# An antibody Fv against a Bacillus Cna B-type domain

The target was a Cna B-type domain-containing protein from Bacillus, possibly a single domain of the full protein. The site comprised a strand edge and neighbouring loops, rich in charged side chains.

Target sequence: PVAGYESKVSGTDITNTKVAKLTVEGTKTWNDNQATDRPSSIKVDLLQNGKVVDIKEVTAETNWKYTFEKLQAYDAEGKAYKYGVKEQPVAGYESKVKGYDITNTKVGET

Starting Fv: VH: EVQLQQSGPELVKPGASVKISCKTSGYSFTNSYIYWVKQSLGKSLEWIGGNYAGNGYATYKQFFKGKATLTVDKSSSTAYMELRSLTSEDSAVYYCARRSLTIREREEFWGQGTSVTVSS VL: DIVMTQSQKFMSTSVGDRVSVTCKSSQNIRNDVAWYQQKPGQSPKALIYSASKRFSGVPDHFTGSGSGTDFTLTISNVQSADLAEYFCQQTKSASRTFGGGTKLEIK

The predicted pose of the binder on its target:
Amino acid sequence: PVAGYESKVSGTDITNTKVAKLTVEGTKTWNDNQATDRPSSIKVDLLQNGKVVDIKEVTAETNWKYTFEKLQAYDAEGKAYKYGVKEQPVAGYESKVKGYDITNTKVGET
Amino acid sequence: EVQLQQSGPELVKPGASVKISCKTSGYSFTNSYIYWVKQSLGKSLEWIGGNYAGNGYATYKQFFKGKATLTVDKSSSTAYMELRSLTSEDSAVYYCARRSLTIREREEFWGQGTSVTVSS
Amino acid sequence: DIVMTQSQKFMSTSVGDRVSVTCKSSQNIRNDVAWYQQKPGQSPKALIYSASKRFSGVPDHFTGSGSGTDFTLTISNVQSADLAEYFCQQTKSASRTFGGGTKLEIK
């Protein structure tokens, strides 16, 4: 077997299929000087090839960490999916994503 | 079907410890926040703390730090609460509850409760 | 800790009535309030989150309202099955707190 593939034998034929699973995980960080009006939760969109395929709530209960597990690494034709994340808008904050880590910075007076 | 099955009643002596289990089924265990609530006879609900089942991160109400220890076991989809140095004030029904971290379905499920009686 | 106060411990009502259960927080918690129902001998059941949104399967005669520090659970057209104790809960902080509860009696 080849790493990231499953081997399937049917009679004398051997077929290798890309079936690898991956995990997207990250940390939410707040640059707001412990603001008292910080929201109690935020929503993180998981993007697969630019399209939202899952949404999770992230809160202090998870220590502002999130994970999307058991994601398909490849499409049916063996081409790698491109995964990303974005945060749904949060009033009073500017959101920046680096890899899978999200930082909100409290904007000035608006 | 989502179910939270708690371990059975406990009758224990002061100073002992007890470990209550909360076995879950019908959903992804790691996509859960599992929390615990104390209800003494005739009294309100007291939140004790909880775990993010994805990595075991625990949060506690300050009063229960040192009294309760909250853990999860991913392989068995089970959350645990250990209560130590028991006194009569620990006698209560203890509930576990599960909240999904996926926002598509806004559901919260509770276990049936575990009665703990501490008798001298 | 954020203190949640339910000033009425007991309320009495009749089938068909409209009753309001109130809850006040010790600080502004915006809409981070949940409401729970506990029928005699049963585990609590979640009714309302985010002050006014119903959990799946909750009948629409339960209505939540309020923001900031003052919150209300309204039960319209009260039914005998609504005999229960009702609790508010703040969800602003990870260290959740419940109100003291309001027992609803139905004549």
């Amino acid at each position: 077997p080849v790493a990231g593939y499953e081997s399937k034998v049917s009679g004398t034929d051997i077929t290798n299929t890309k079936v690898a699973k991956l995990t997207v995980e990250g940390t939410k960080t707040w640059n707001d000087n412990q603001a008292t009006d910080r929201p109690s939760s935020i929503k993180v969109d998981l993007l697969q090839n630019g399209k939202v395929v899952d949404i999770k709530e992230v809160t202090a209960e998870t220590n502002w960490k999130y994970t999307f597990e058991k994601l398909q690494a490849y499409d049916a034709e063996g081409k790698a999916y491109k995964y990303g994340v974005k945060e749904q808008p949060v009033a009073g904050y500017e959101s920046k994503v680096k890899g899978y880590d999200i930082t909100n910075t409290k904007v000035g007076e608006t | 079907e989502v179910q939270l099955q708690q371990s059975g009643p406990e009758l224990v002596k002061p100073g002992a410890s007890v470990k209550i289990s909360c076995k879950t089924s019908g959903y992804s265990f790691t996509n859960s926040y599992i929390y615990w609530v104390k209800q003494s006879l005739g009294k309100s609900l007291e939140w004790i703390g909880g775990n993010y089942a994805g990595n075991g991160y625990a949060t506690y109400k300050q009063f229960f730090k040192g009294k309760a220890t909250l853990t999860v076991d991913k392989s068995s989809s089970t959350a645990y609460m250990e209560l130590r140095s028991l006194t009569s004030e620990d006698s209560a029904v203890y509930y576990c509850a599960r909240r999904s971290l996926t926002i598509r379905e806004r559901e919260e499920f509770w276990g049936q409760g575990t009665s703990v009686t501490v008798s001298s | 800790d954020i203190v949640m106060t339910q000033s009425q411990k007991f309320m009495s009502t009749s089938v068909g009535d409209r009753v309001s259960v109130t809850c006040k927080s010790s600080q502004n918690i915006r809409n981070d309030v949940a409401w729970y129902q506990q029928k005699p001998g049963q585990s609590p059941k979640a009714l309302i989150y985010s002050a006014s949104k119903r959990f799946s399967g909750v009948p629409d005669h339960f209505t939540g309202s309020g923001s900031g520090t003052d919150f209300t659970l309204t039960i319209s057209n009260v039914q005998s099955a609504d005999l229960a104790e009702y609790f508010c809960q703040q969800t602003k902080s990870a260290s959740r707190t419940f109100g003291g509860g309001t027992k609803l009696e139905i004549k």

Structures and outcomes were all computed rather than measured, with the effect of each change inferred from a predicted interface.

Binder residues are marked HC (heavy chain) or LC (light chain) and numbered sequentially along each chain, while unmarked residues belong to the target. Each mutant was built on and compared with the incumbent, the best design up to that point.

## The Glu61 loop and the flanking contacts

The first substitution, LC arginine 96 to phenylalanine, was predicted to be severely damaging. The arginine had formed a salt bridge with Glu61, and with phenylalanine the complex could no longer be placed with confidence. An aromatic ring cannot compensate a carboxylate's charge, which probably explains the loss.

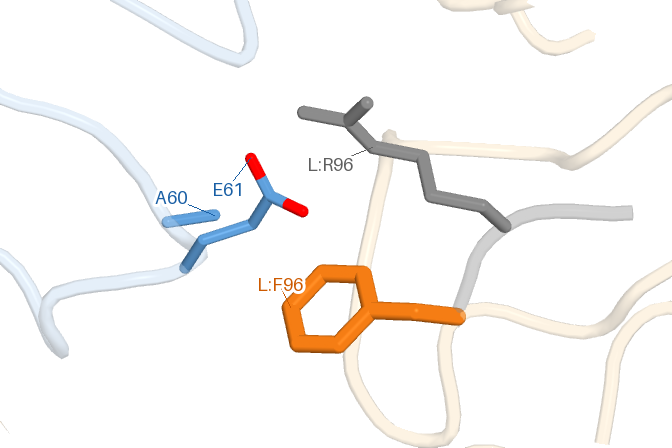
LC arginine 96 to phenylalanine near Ala60 and Glu61, with the old side chain gray, the new one orange and target residues blue. Only one of the repeated predictions is pictured each time, with dashes for its possible hydrogen bonds; some don't hold up in repeat predictions, and the text doesn't count them.

Changing HC tyrosine 57 to alanine was expected to reduce affinity. The ring in CDR-H2 had lain against Glu61, Thr62 and Asn63, and the mutant had no reliable binding pose. A methyl group was presumably too small to cover that stretch of loop.

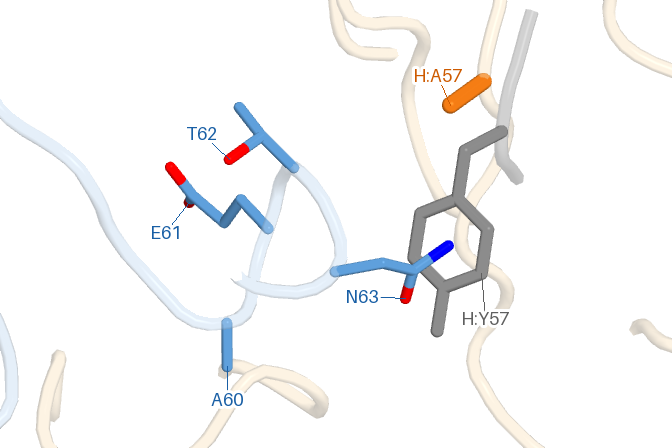
HC tyrosine 57 to alanine, beside Glu61, Thr62 and Asn63.

With HC asparagine 31 to tyrosine, in CDR-H1, predicted binding was essentially unchanged. A hydrogen bond to Lys56 gave way to packing against Lys56 and Tyr66 and a hydrogen bond to the Glu57 backbone, while HC Leu101 lost contact with Thr62. Gains and losses may have cancelled, and the asparagine stayed.

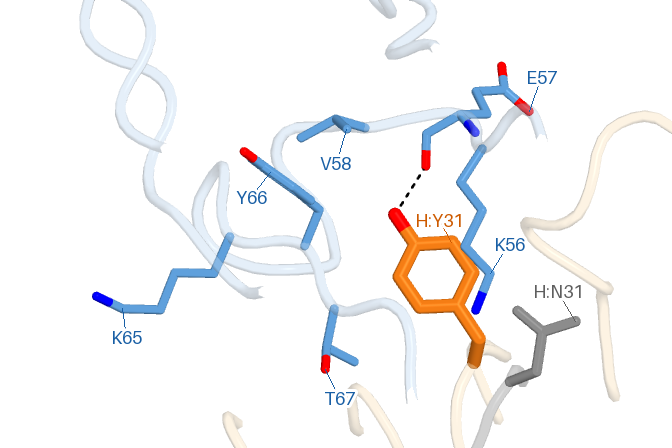
HC asparagine 31 to tyrosine, with Lys56, Glu57 and Tyr66.

The charge reversal LC lysine 92 to aspartate ranked lower. The lysine, in CDR-L3, had donated a hydrogen bond to the Arg38 backbone, and the mutant's docking was uncertain. Aspartate cannot donate that bond and might also have been repelled by nearby Asp37.

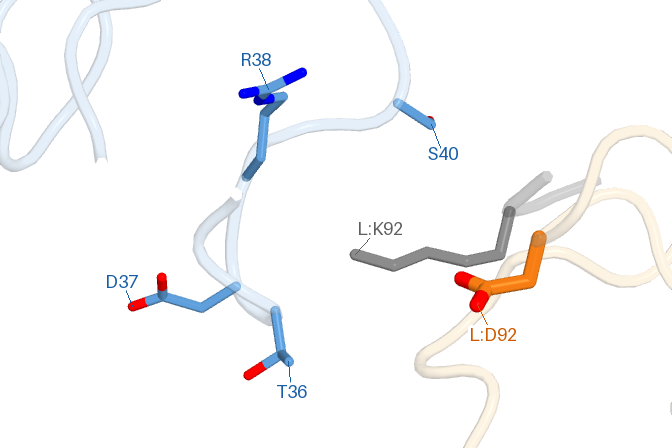
LC lysine 92 to aspartate, by Thr36, Asp37, Arg38 and Ser40.

## The strand edge and CDR-H2

HC threonine 102 to arginine was expected to enhance affinity. In CDR-H3, the threonine had only grazed Asp54, Ile55 and Lys56, whereas the arginine packed against Asp54 and formed a salt bridge with it. The longer, cationic side chain apparently reached a charge that had gone unused, and this mutant became the incumbent.

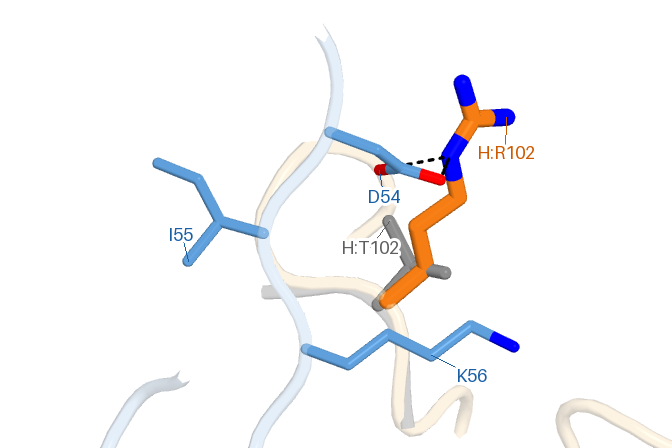
HC threonine 102 to arginine, alongside Asp54, Ile55 and Lys56.

For HC glycine 54 to alanine, predicted binding was greatly improved, and the substitution was carried forward. Glycine had made no consistent contact, and alanine merely brushed Thr67. Elsewhere, HC Tyr52 gained packing on Lys65 and HC Arg99 lost its salt bridge to Glu61. These contacts hardly explain so large a gain, although alanine may have stiffened CDR-H2 in a useful conformation.

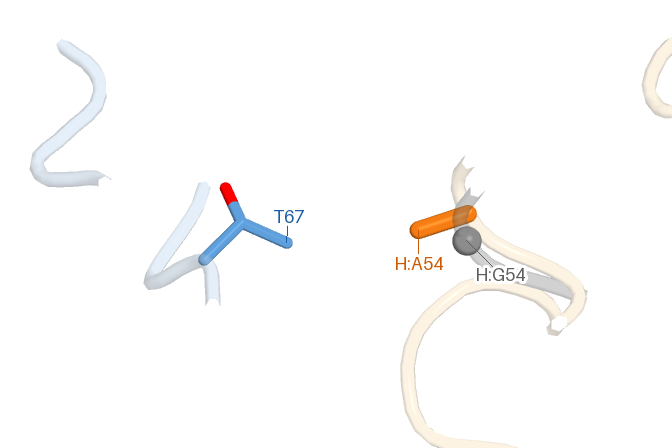
HC glycine 54 to alanine, near Thr67.

Two residues away, HC tyrosine 52 to aspartate was predicted to be damaging. The tyrosine had packed against Thr62 and Lys65, which aspartate scarcely reached. HC Ala54 and HC Asn55 gained contacts with Thr67, and HC Tyr33 with Thr62, but the HC Thr30 hydrogen bond to Glu69 and HC Tyr57 packing on Glu61 disappeared. The ring's surface seemed more useful than a negative charge near Lys65.

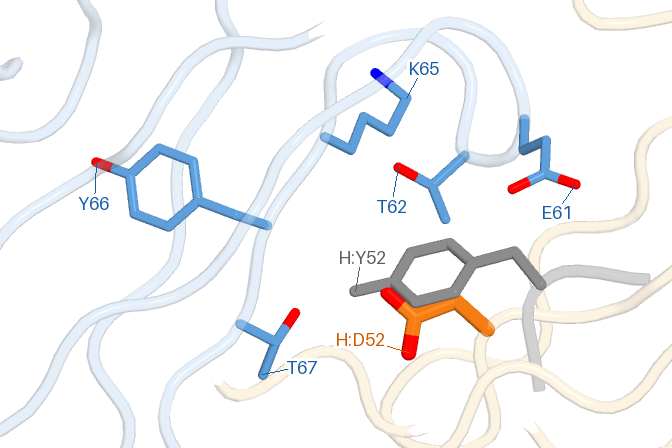
HC tyrosine 52 to aspartate, with Thr62, Lys65 and Thr67.

## The light-chain loops and CDR-H3

LC alanine 94 to leucine was predicted to be tolerated, without benefit. Where alanine had just touched Glu61, leucine packed against both Ala60 and Glu61. The heavy chain also gained contacts, including the restored HC Arg99 salt bridge. Why these brought no advantage was unclear, and the incumbent kept its alanine.

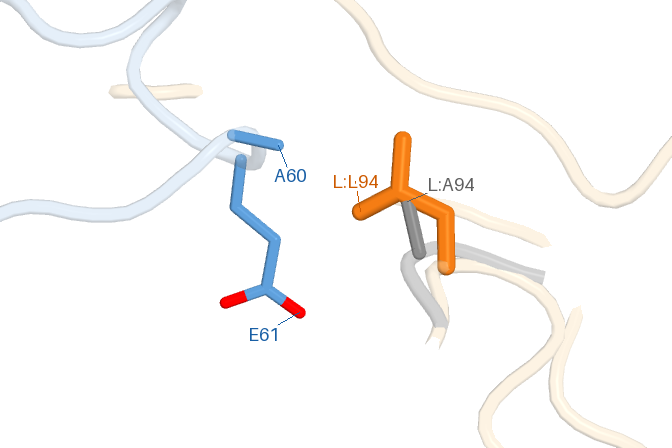
LC alanine 94 to leucine, next to Ala60 and Glu61.

The mutant with HC leucine 101 to glycine ranked far lower. Leucine had made a backbone-to-backbone hydrogen bond with Glu57 while its side chain rested on Thr62, and with glycine no dependable pose emerged. Glycine retains the atoms for that bond, so lost packing or a looser CDR-H3 was the likelier cause.

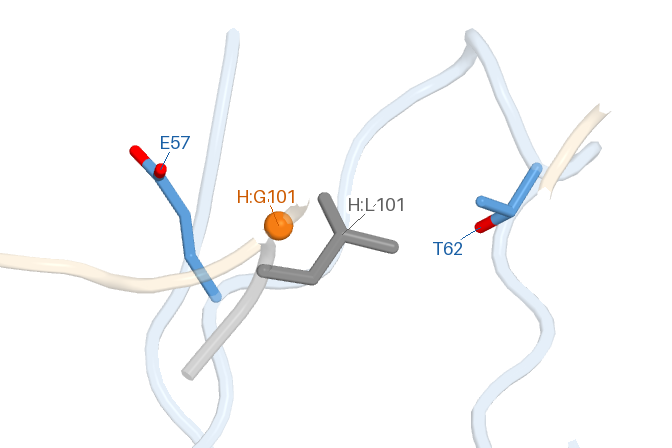
HC leucine 101 to glycine, with Glu57 and Thr62.

LC arginine 30 to lysine, in CDR-L1, left predicted binding about the same. The arginine had hydrogen-bonded to the Asp37 backbone, whereas lysine made only glancing contact with that residue. The bond evidently counted for little, at least with the positive charge preserved, and the arginine remained.

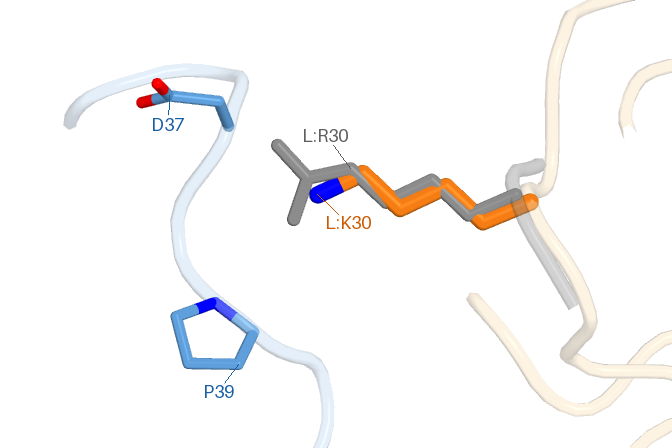
LC arginine 30 to lysine, near Asp37 and Pro39.

A triple mutant combining HC tyrosine 33 to arginine, HC alanine 54 to glutamate and HC isoleucine 103 to phenylalanine was expected to reduce affinity sharply. HC Tyr33 had packed on Glu61, and HC Ala54 had skimmed Thr67. HC Ile103 had lain against Lys43, Ile55, Lys56 and Glu57, with a main-chain hydrogen bond to Ile55. The mutant could not be positioned confidently, and no single substitution could be blamed.

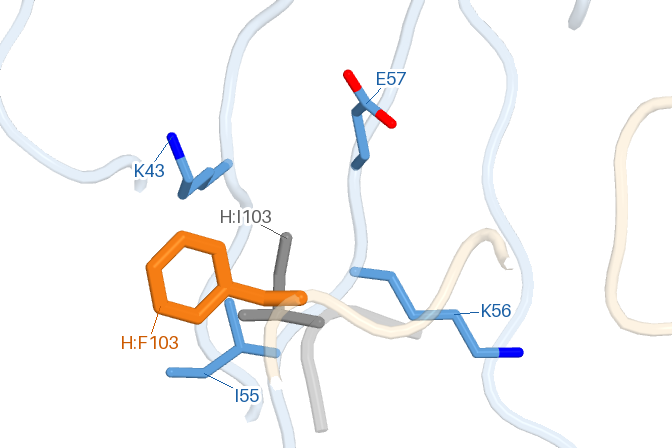
HC isoleucine 103 to phenylalanine, with Lys43, Ile55, Lys56 and Glu57.

HC leucine 101 to glutamate was predicted to be highly damaging. Leucine's contacts with Glu57 and Thr62 gave way to an ill-defined binding mode. Besides removing a hydrophobic side chain, the substitution would have brought a carboxylate close to Glu57, a plausible source of repulsion.

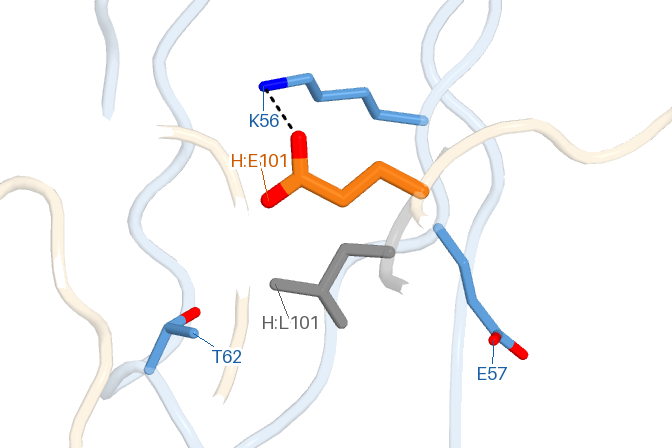
HC leucine 101 to glutamate, by Lys56, Glu57 and Thr62.

## The Arg38 loop and the heavy-chain contacts

Together, HC asparagine 31 to serine, HC asparagine 55 to aspartate and LC lysine 92 to arginine were predicted to be advantageous, and all three entered the incumbent. HC Ser31 preserved the hydrogen bond to Lys56, and HC Asp55, like its predecessor, made only marginal contact with Lys65. LC Lys92 had by then only loosely touched Thr36, Arg38 and Ser40, whereas arginine hydrogen-bonded to the backbones of Thr36 and Arg38. That was the most visible change, but the credit could not be divided among the three.

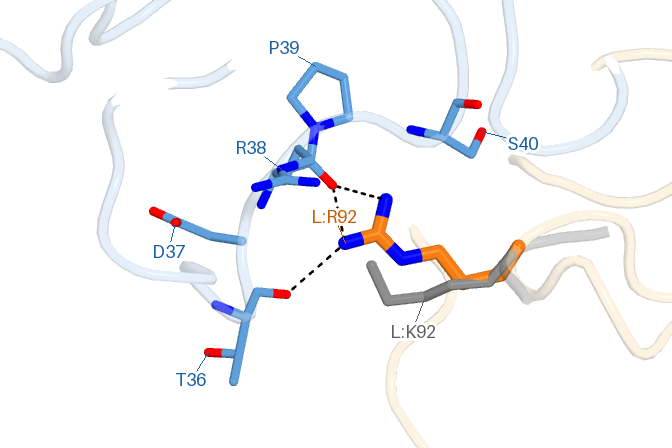
LC lysine 92 to arginine, along the loop from Thr36 to Ser40.

With HC leucine 101 to tyrosine, predicted binding was greatly reduced. Yet tyrosine kept the Glu57 backbone bond and Thr62 packing, and added packing on Glu57 and a hydrogen bond to Glu61. At the margin, HC Ser28 gained contacts with Glu69 as HC Thr30 lost its packing there. The contacts did not account for the drop, though the larger ring may have shifted how the heavy chain sat.

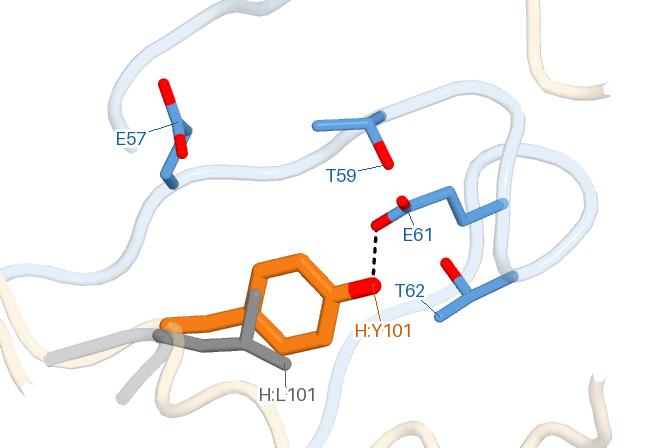
HC leucine 101 to tyrosine, among Glu57, Glu61 and Thr62.

LC arginine 92 to tyrosine ranked lower. Tyrosine retained the hydrogen bond to the Thr36 backbone but not the one to Arg38, and new packing of HC Arg104 on Val53 did not compensate. Taken with the aspartate mutant, this suggested that the loop preferred a long, positively charged donor.

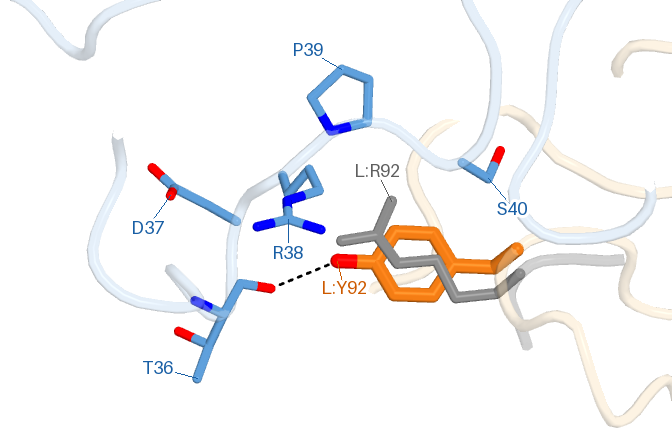
LC arginine 92 to tyrosine, facing Thr36, Asp37 and Arg38.

Combining HC tyrosine 33 to phenylalanine, HC leucine 101 to phenylalanine and LC aspartate 32 to glycine was expected to reduce affinity substantially. HC Phe33 still packed on Glu61, and HC Phe101 kept leucine's contacts while adding Lys56. LC Gly32 lost the hydrogen bond to Ser40, and HC Ser31 lost its bond to Lys56, although HC Asp55 gained a salt bridge to Lys65. The result was consistent with a poor aromatic fit at HC position 101 but did not isolate it.

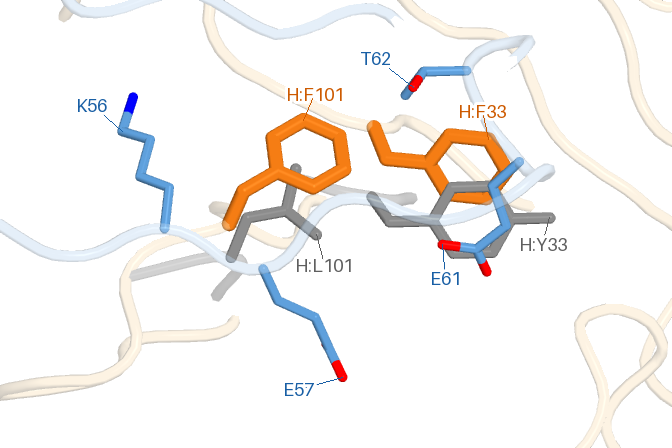
HC leucine 101 to phenylalanine and HC tyrosine 33 to phenylalanine, with Lys56, Glu57, Glu61 and Thr62.

The reversion HC arginine 102 to threonine was predicted to be damaging. The Asp54 salt bridge and packing on Lys56 were lost, leaving only faint contact with the strand. The arginine's benefit had therefore persisted after the other substitutions were added.

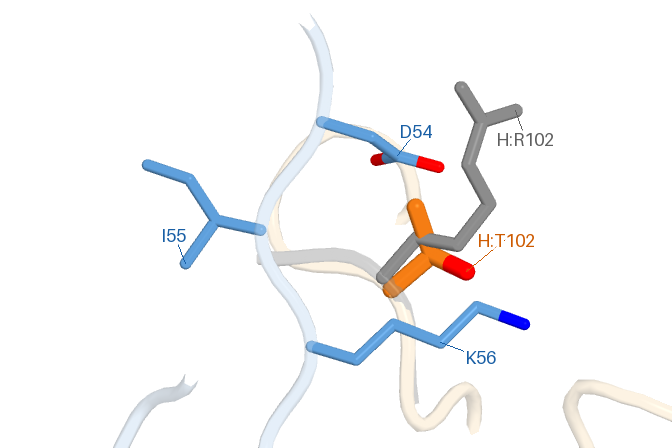
HC arginine 102 to threonine, beside Asp54, Ile55 and Lys56.

HC leucine 101 to serine ranked much lower. The Glu57 backbone bond survived, but Thr62 packing did not. HC Thr30 and HC Ser31 also lost contacts, while HC Tyr52 gained a hydrogen bond to Thr67 and HC Asp55 a salt bridge to Lys65. With small, acidic and aromatic replacements all faring badly, leucine's particular size and hydrophobic shape seemed to matter more than any one contact.

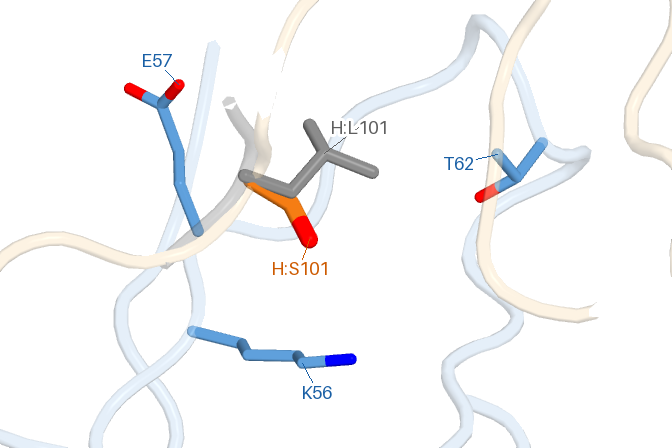
HC leucine 101 to serine, near Lys56, Glu57 and Thr62.

## The complete interface

The best design overall carried HC Ser31, HC Ala54, HC Asp55, HC Arg102 and LC Arg92. It ranked far higher than the starting Fv, and its interface was confidently predicted.

Final Fv: VH: EVQLQQSGPELVKPGASVKISCKTSGYSFTSSYIYWVKQSLGKSLEWIGGNYAADGYATYKQFFKGKATLTVDKSSSTAYMELRSLTSEDSAVYYCARRSLRIREREEFWGQGTSVTVSS VL: DIVMTQSQKFMSTSVGDRVSVTCKSSQNIRNDVAWYQQKPGQSPKALIYSASKRFSGVPDHFTGSGSGTDFTLTISNVQSADLAEYFCQQTRSASRTFGGGTKLEIK

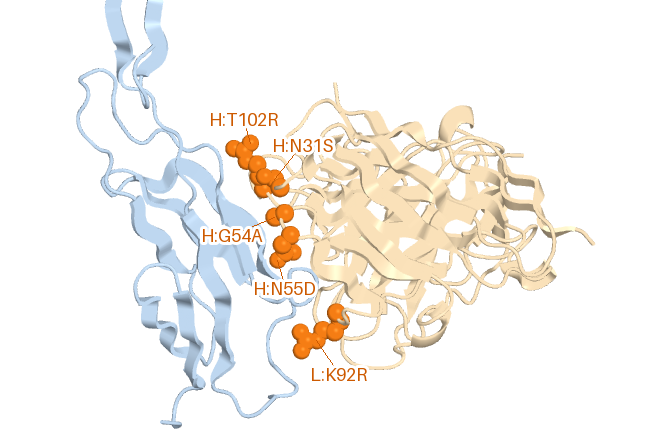
The whole final complex, with the target pale blue, the binder pale orange and side chains that differ from the start as orange spheres.

Along the strand edge, the predictions favored a CDR-H3 that paired its backbone with Ile55 and Glu57, using leucine at HC position 101, isoleucine at HC 103 and arginine at HC 102 to reach Asp54. Around the Glu61 loop they favored a cation, LC Arg96, and broad aromatic packing from HC Tyr52 and HC Tyr57, with alanine over glycine at HC 54. The backbone around Arg38 suited a long basic side chain at LC 92. Salt bridges from HC Arg106 to Glu57 and framework HC Lys74 to Glu69 extended the charge pairing, though neither was tested.

HC position 31 and LC positions 30 and 94 allowed some variation. The changes to avoid, by these predictions, were replacing HC Leu101, stripping the rings from HC positions 52 and 57, and removing the positive charge from HC 102, LC 92 or LC 96.